Side-chain replacements in an antibody Fv against uS17

The target is the bacterial small ribosomal subunit protein uS17.

Target sequence: MERGRRKVRVGRVVSNKMDKTIVVSVEDFVRHPLYNKPVKRTKKFKAHDENNVCSIGDRVRIMETRPLSKDKRFRLVDVIEKVK

Starting Fv, numbered sequentially along each chain: VH: QVQLVQSGAEVKKPGSSVKVSCKASGGTSKDVRYSWVRQAPGQGLEYLGYISPYVGFINYNEKFKGRVTITADKSTSTAYMELSSLRSEDTAVYYCARTDVFYTPNGEAKEVWGQGTMVTVSS VL: DVVMTQSPLSLPVTLGQPASISCRSSQSLVDSFGDTLLNWFQQRPGQSPRRLIYKASNRASGVPDRFSGSGSGTDFTLKISRVEAEDVGVYYCMQDLELPETFGQGTKLEIK

Folding the sequences together gives this model.
């Protein structure tokens, strides 16, 4: 069982081409360093999808985990909405 | 319409284990998650954990780590929760809930609850 | 864990009058789509819980329109416009943004 300190993110699947791997687009807000106003930023995260259950467009919840590969530090924990 | 039927009430001695089943009927979706929640007499709801057999992920509330095991059998549409090393404070009604994953315009999660299983832990 | 704090914990109401229940979370419940992952549940005496509201303000199927949810960020409210006898029970807020999912303490609604 995985546990410990983890960030959970909700995002949209934008790629599922790799076996057991999805790319999830997550919007975030950062402070503009000059104007001190929130600015929307989009980040993409690779996440492990053990059973290849995601389709492009699905809303998913992913959770930080110890590195599974060089760029894959998240895993799929829930599918919130399917596009279909 | 999906229905969840849980196993019957149990009386257990301290130190033993209980395994509660939760069988789904009437539904066909594989894209589901089963959650377990308990309620001690006169108390609020307390989350134990969930299993998403479709996703292949299990989450436990850390409070119960090491004593709770949640499993599912996809072929019978049945989820199980086992609580070991029972104590008198584990006396509670144990509920399962199933949440289906479906596309909707507003993202509604369809959810059904079981009838609850009373587990009494006494000498 | 995200702490959910409800007030009041006991709410006596006269039939036909409005009721209002507050819930506060220890952190924002807004996800990256702008959805607020706050839910309200009703538990009638002797029954299993039932989801009333999801995403802070959306009524679940079959829930009467006298129930409404509002709020964003960390402050949320469940309102019943006209309390009926069948509304007696305990109401819980619950967040499902972070793991583990967590409930408020419950608000017991009674007819006085």

All structures and binding effects described here are predicted by computer, and none is measured in a laboratory.

The first mutant combines heavy S52A with light L37Y. Heavy S52 only grazes target V77 and D78, and light L37 just reaches target R61. The predicted effect is positive, and this mutant becomes the incumbent, the design on which further replacements are made. Heavy A52 stays at the fringe, while light Y37 rests against target I80. The longer aromatic side chain may fill a gap, though this pair alone cannot assign the credit.

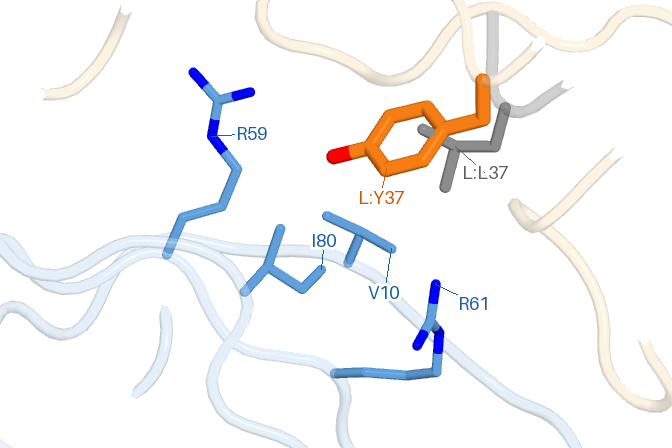
Light L37Y is shown near target V10, R59, R61 and I80, with the old side chain gray, the new one orange and target residues blue. In every panel, a dashed line is a polar contact in that particular model; the discussion ignores those that don't recur across predictions.

Next come heavy D31Y and heavy V101T. The aspartate lies against target K82, and the valine against target V79 through K82. Together they have a positive predicted effect, and both join the incumbent. Heavy Y31 covers target V79 and K82 and hydrogen bonds to the lysine. Heavy T101 meets target D78 and hydrogen bonds to the backbone of target V79. Either the ring's added surface or the threonine's hydroxyl could account for the gain.

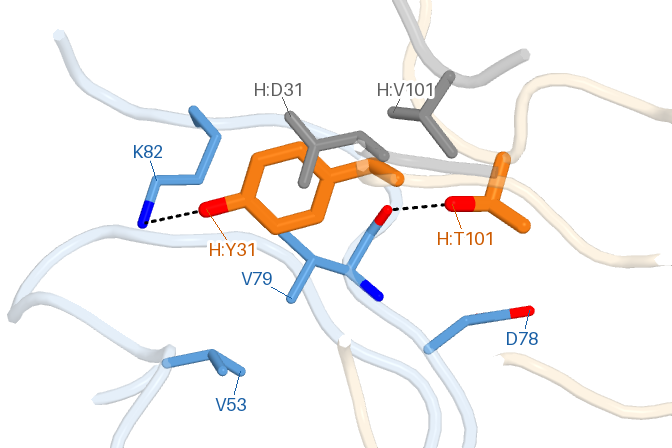
Heavy V101T and D31Y appear with target V53, D78, V79 and K82, the old binder laid onto the new pose.

Heavy F57L replaces a ring that sits against target M63, R75 and V77. The predicted effect is strongly negative, so the incumbent stays. Leucine touches target R75, L76 and V77 but misses M63, and the backbone of neighboring heavy G56 loses its hydrogen bond to target R75. This patch seems to need the reach and flat face of a ring, beyond simple hydrophobicity.

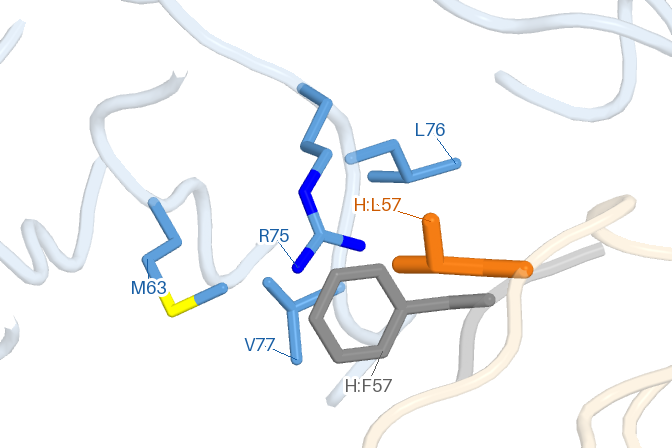
Heavy F57L is shown beside target M63, R75, L76 and V77.

Heavy T101M exchanges the threonine that contacts target D78 and bonds to the target V79 backbone. Its predicted effect is negative, and threonine is retained. Methionine merely brushes target V79 and I80, and heavy Y31 loses its hydrogen bond to target K82. A long side chain with no hydroxyl probably fits poorly so close to the target strand.

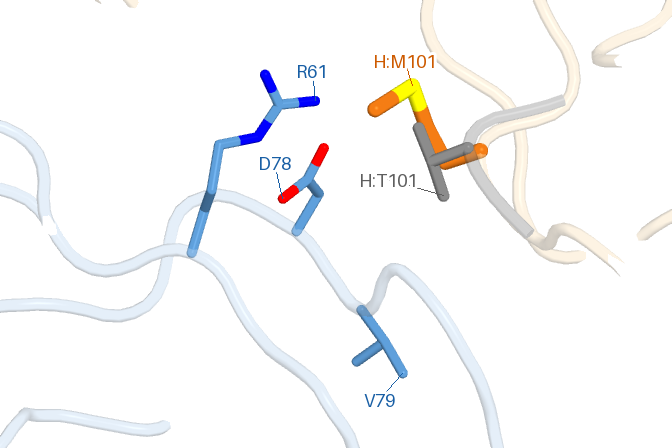
Heavy T101M is shown with target R61, D78 and V79.

Another mutant pairs heavy Y31F with heavy A52S. The tyrosine touches target V79 and hydrogen bonds to target K82, while the alanine skims target V77. The predicted effect is roughly neutral, leaving the incumbent in place. Heavy F31 contacts target V53, V79 and K82 without that hydrogen bond, and heavy S52 remains marginal. This suggests that the ring at heavy 31 matters more than its hydroxyl.

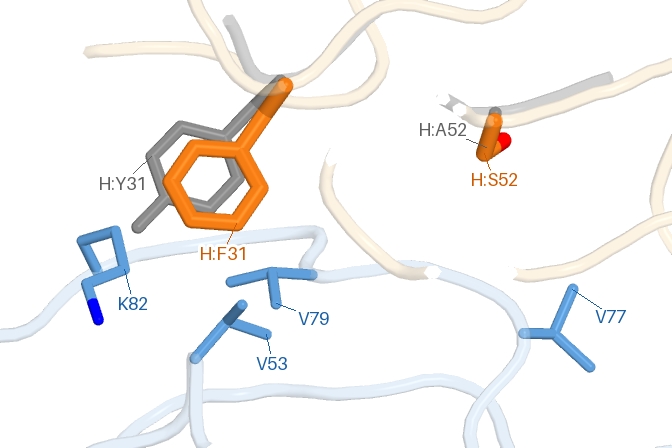
Heavy Y31F and A52S appear among target V53, V77, V79 and K82.

Heavy F102V changes a ring lying against target E81 and K82. Here the predicted effect is positive, and the valine is carried forward. It keeps contact with target K82 and trades E81 for V79. A compact, branched side chain likely nestles better beside that nonpolar valine and the lysine's hydrocarbon stem.

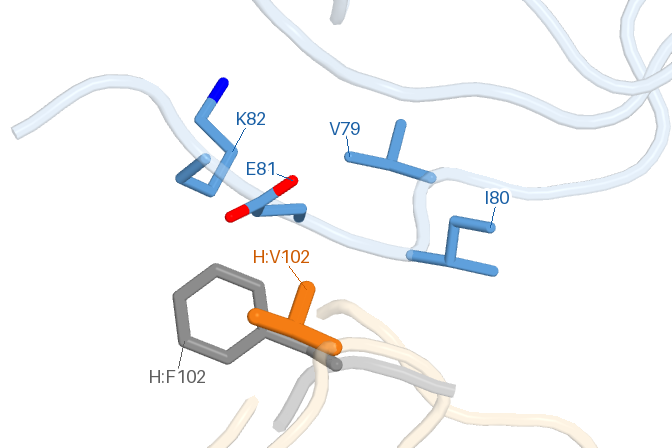
Heavy F102V is shown along target V79, I80, E81 and K82.

Heavy T101N and light S32K each replace a residue that hydrogen bonds to the target backbone, at V79 and V10 respectively. The pair has a strongly negative predicted effect and is dropped. Both bonds disappear: heavy N101 only grazes target V79 and K82, and light K32 lies against target D28. Small hydroxyl side chains may have a geometry that other polar groups cannot copy, although the loss cannot be divided between the two sites.

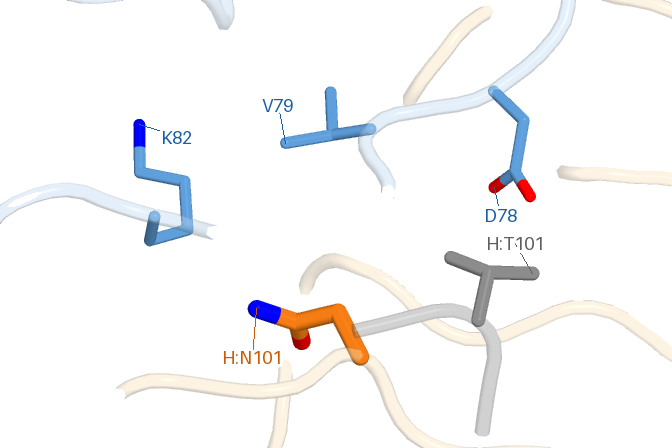
Heavy T101N is shown near target D78, V79 and K82.

Heavy A52S now appears alone, at a position with no steady target contact in the incumbent. The predicted effect is about neutral, and alanine stays. Serine makes only glancing contact with target V77 and D78. This indifference points to light L37Y as the likelier source of the first mutant's gain.

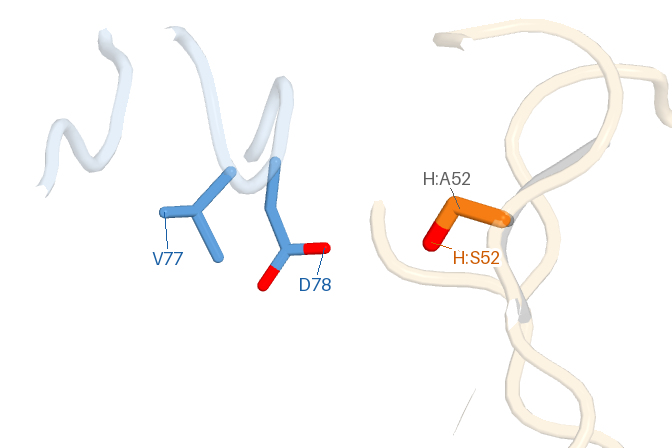
Heavy A52S is shown beside target V77 and D78.

Heavy G56D comes with heavy V102M. The glycine's backbone hydrogen bonds to target R75, and the valine touches target V79 and K82. The predicted effect is negative, and neither is kept. Heavy D56 preserves the backbone bond, but heavy M102 scarcely reaches target K82, and heavy Y31 comes away from target V79. Looser packing there is a plausible cause, though giving up glycine's flexibility could also contribute.

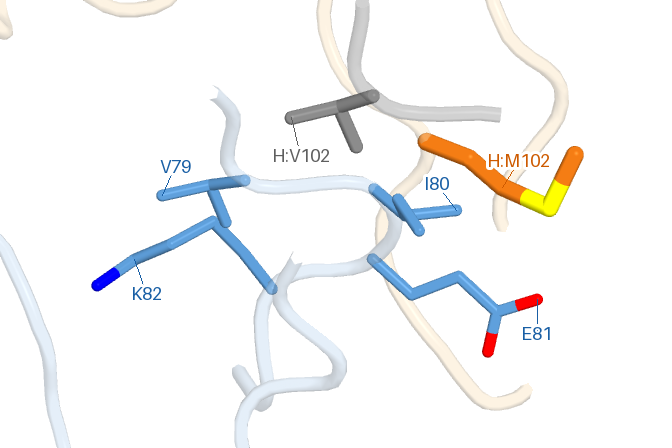
Heavy V102M appears with target V79, I80, E81 and K82.

The next mutant carries heavy Y54G and light L97F. The tyrosine leans on target V53 and bonds through its backbone to target N51, while the leucine's backbone bonds to target R61. With a negative predicted effect, it leaves the incumbent standing. Both backbone bonds survive, but glycine has no side chain to cover target V53, and nearby light L99 loses target V77. Either lost nonpolar contact might be responsible.

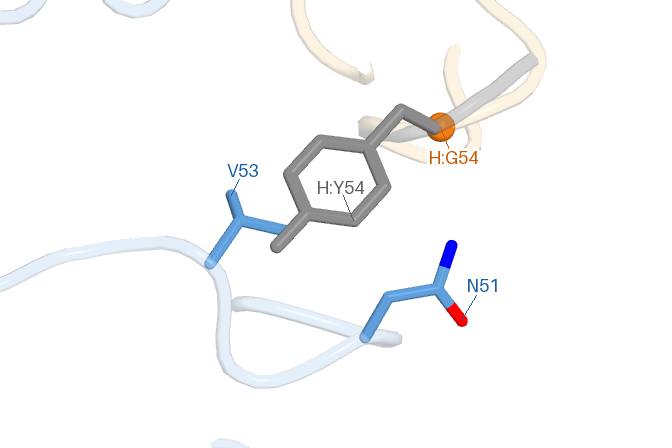
Heavy Y54G is shown with target N51 and V53.

Heavy P53L and heavy V102F replace a proline that just brushes target N51 and the valine against target V79 and K82. Their predicted effect is negative, so both are set aside. Heavy L53 makes no steady contact, and heavy F102 only skims target K82. This fits the earlier preference for valine at heavy 102, though removing proline may also loosen its loop.

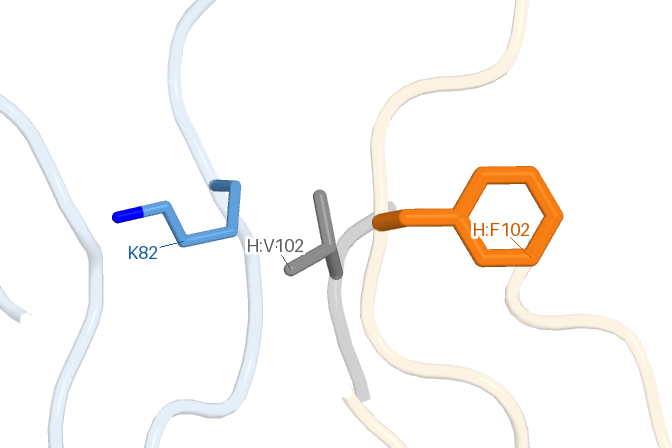
Heavy V102F is shown beside target K82, with the old binder laid onto the new pose.

Heavy Y31A is paired with light D31P. In the incumbent, the tyrosine covers target V79 and K82 and hydrogen bonds to that lysine and the target V53 backbone. The aspartate touches target V10 and forms a salt bridge with target R59. The predicted effect is strongly negative, and the incumbent holds. Heavy A31 touches only target K82, light P31 keeps target V10 without the salt bridge, and the whole pose shifts. Weakening anchors on both chains probably explains the size of the drop.

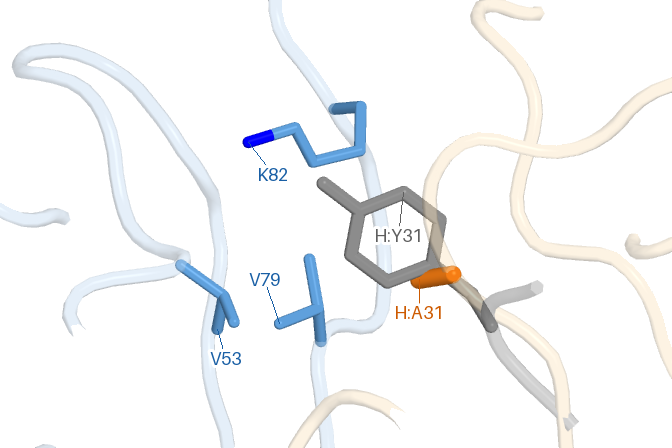
Heavy Y31A is shown among target V53, V79 and K82.

Heavy Y54I revisits the tyrosine that contacts target N51 and V53. The replacement has a negative predicted effect and is not adopted. Isoleucine keeps both contacts, so they do not explain the result. The cost may be indirect, since heavy Y31 loses target V79 and its bond to target K82, and heavy T101 loses target D78.

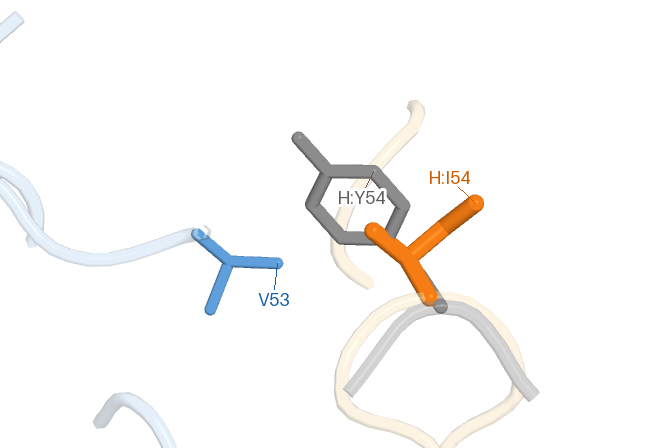
Heavy Y54I is shown next to target V53.

Heavy Y31V and heavy Y103F change two tyrosines. The first engages target V53, V79 and K82, and the second lies against target I80, sharing a backbone hydrogen bond with it. The predicted effect is negative, and both tyrosines remain. Heavy V31 retains only target V79, heavy F103 moves to target K82 and K84, and heavy V102 loses its packing. The missing ring, the rearranged loop contacts or both could be at fault.

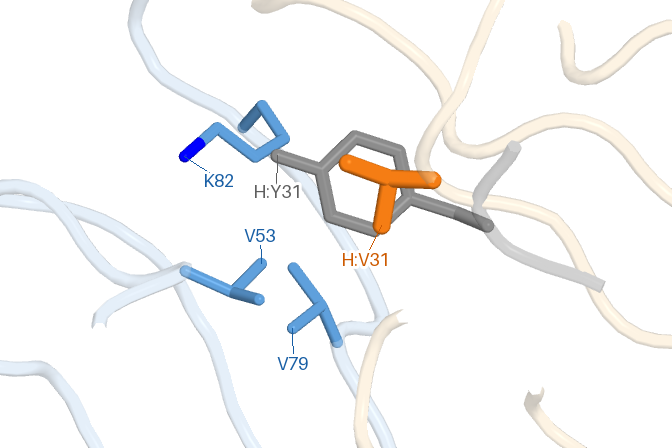
Heavy Y31V appears with target V53, V79 and K82.

Heavy Y31S accompanies light D96E, replacing the same tyrosine at target V53, V79 and K82 and an aspartate whose backbone bonds to target R61. For this pair the predicted effect is strongly negative, and the incumbent is unchanged. Light E96 keeps its bond, but heavy S31 has no steady target contact, and heavy T101 and V102 lose packing too. The ring may help seat these neighbors, although a cost from the longer glutamate cannot be excluded.

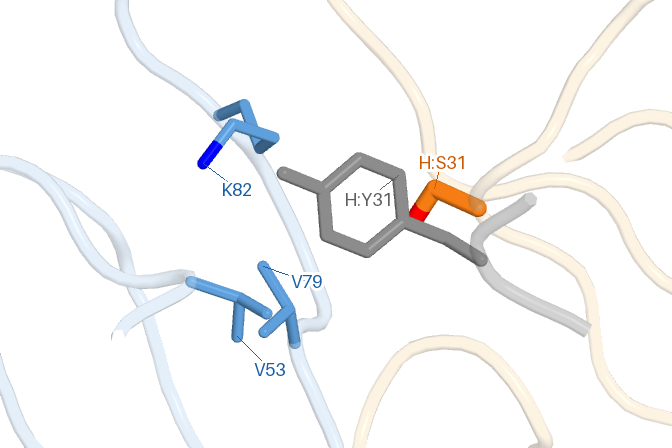
Heavy Y31S is shown near target V53, V79 and K82.

The best design overall is the sixth mutant, carrying heavy D31Y, S52A, V101T and F102V together with light L37Y. Relative to the start, the predicted effect is strongly positive, and the modelled interface is moderately confident.

Final sequence: VH: QVQLVQSGAEVKKPGSSVKVSCKASGGTSKYVRYSWVRQAPGQGLEYLGYIAPYVGFINYNEKFKGRVTITADKSTSTAYMELSSLRSEDTAVYYCARTDTVYTPNGEAKEVWGQGTMVTVSS VL: DVVMTQSPLSLPVTLGQPASISCRSSQSLVDSFGDTYLNWFQQRPGQSPRRLIYKASNRASGVPDRFSGSGSGTDFTLKISRVEAEDVGVYYCMQDLELPETFGQGTKLEIK

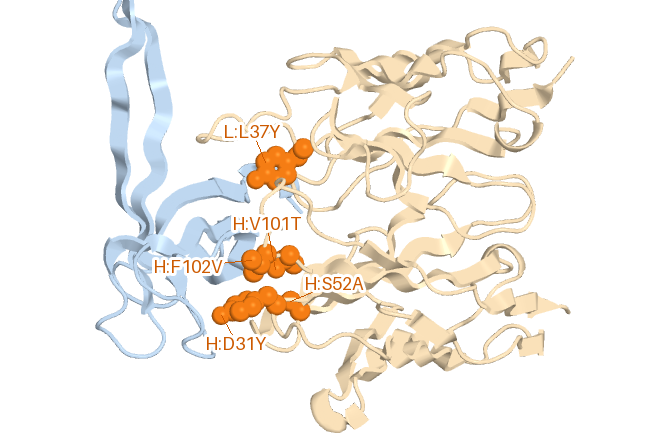
The final complex shows the target in pale blue and the binder in pale orange, with side chains that differ from the start as orange spheres.

The predictions favor a close fit along target D78 to K82: an aromatic ring at heavy 31, a threonine at heavy 101 that bonds to the target backbone, and a compact valine at heavy 102. They also favor phenylalanine at heavy 57, spanning target M63, R75 and V77, and tyrosine at heavy 54, beside target V53. Heavy 52 accepts alanine or serine.

Evidence for the light chain, like that for heavy 31, comes from paired replacements and is less direct. It supports keeping light S32 at the target V10 backbone and light D31 opposite target R59. Light Y37 also appears useful, although its contact with target I80 does not persist in the final model. The changes to avoid, by these predictions, are trading the rings at heavy 31, 54 or 57 for smaller nonaromatic side chains, enlarging heavy 101 or 102, and removing the small hydroxyls that reach the target backbone.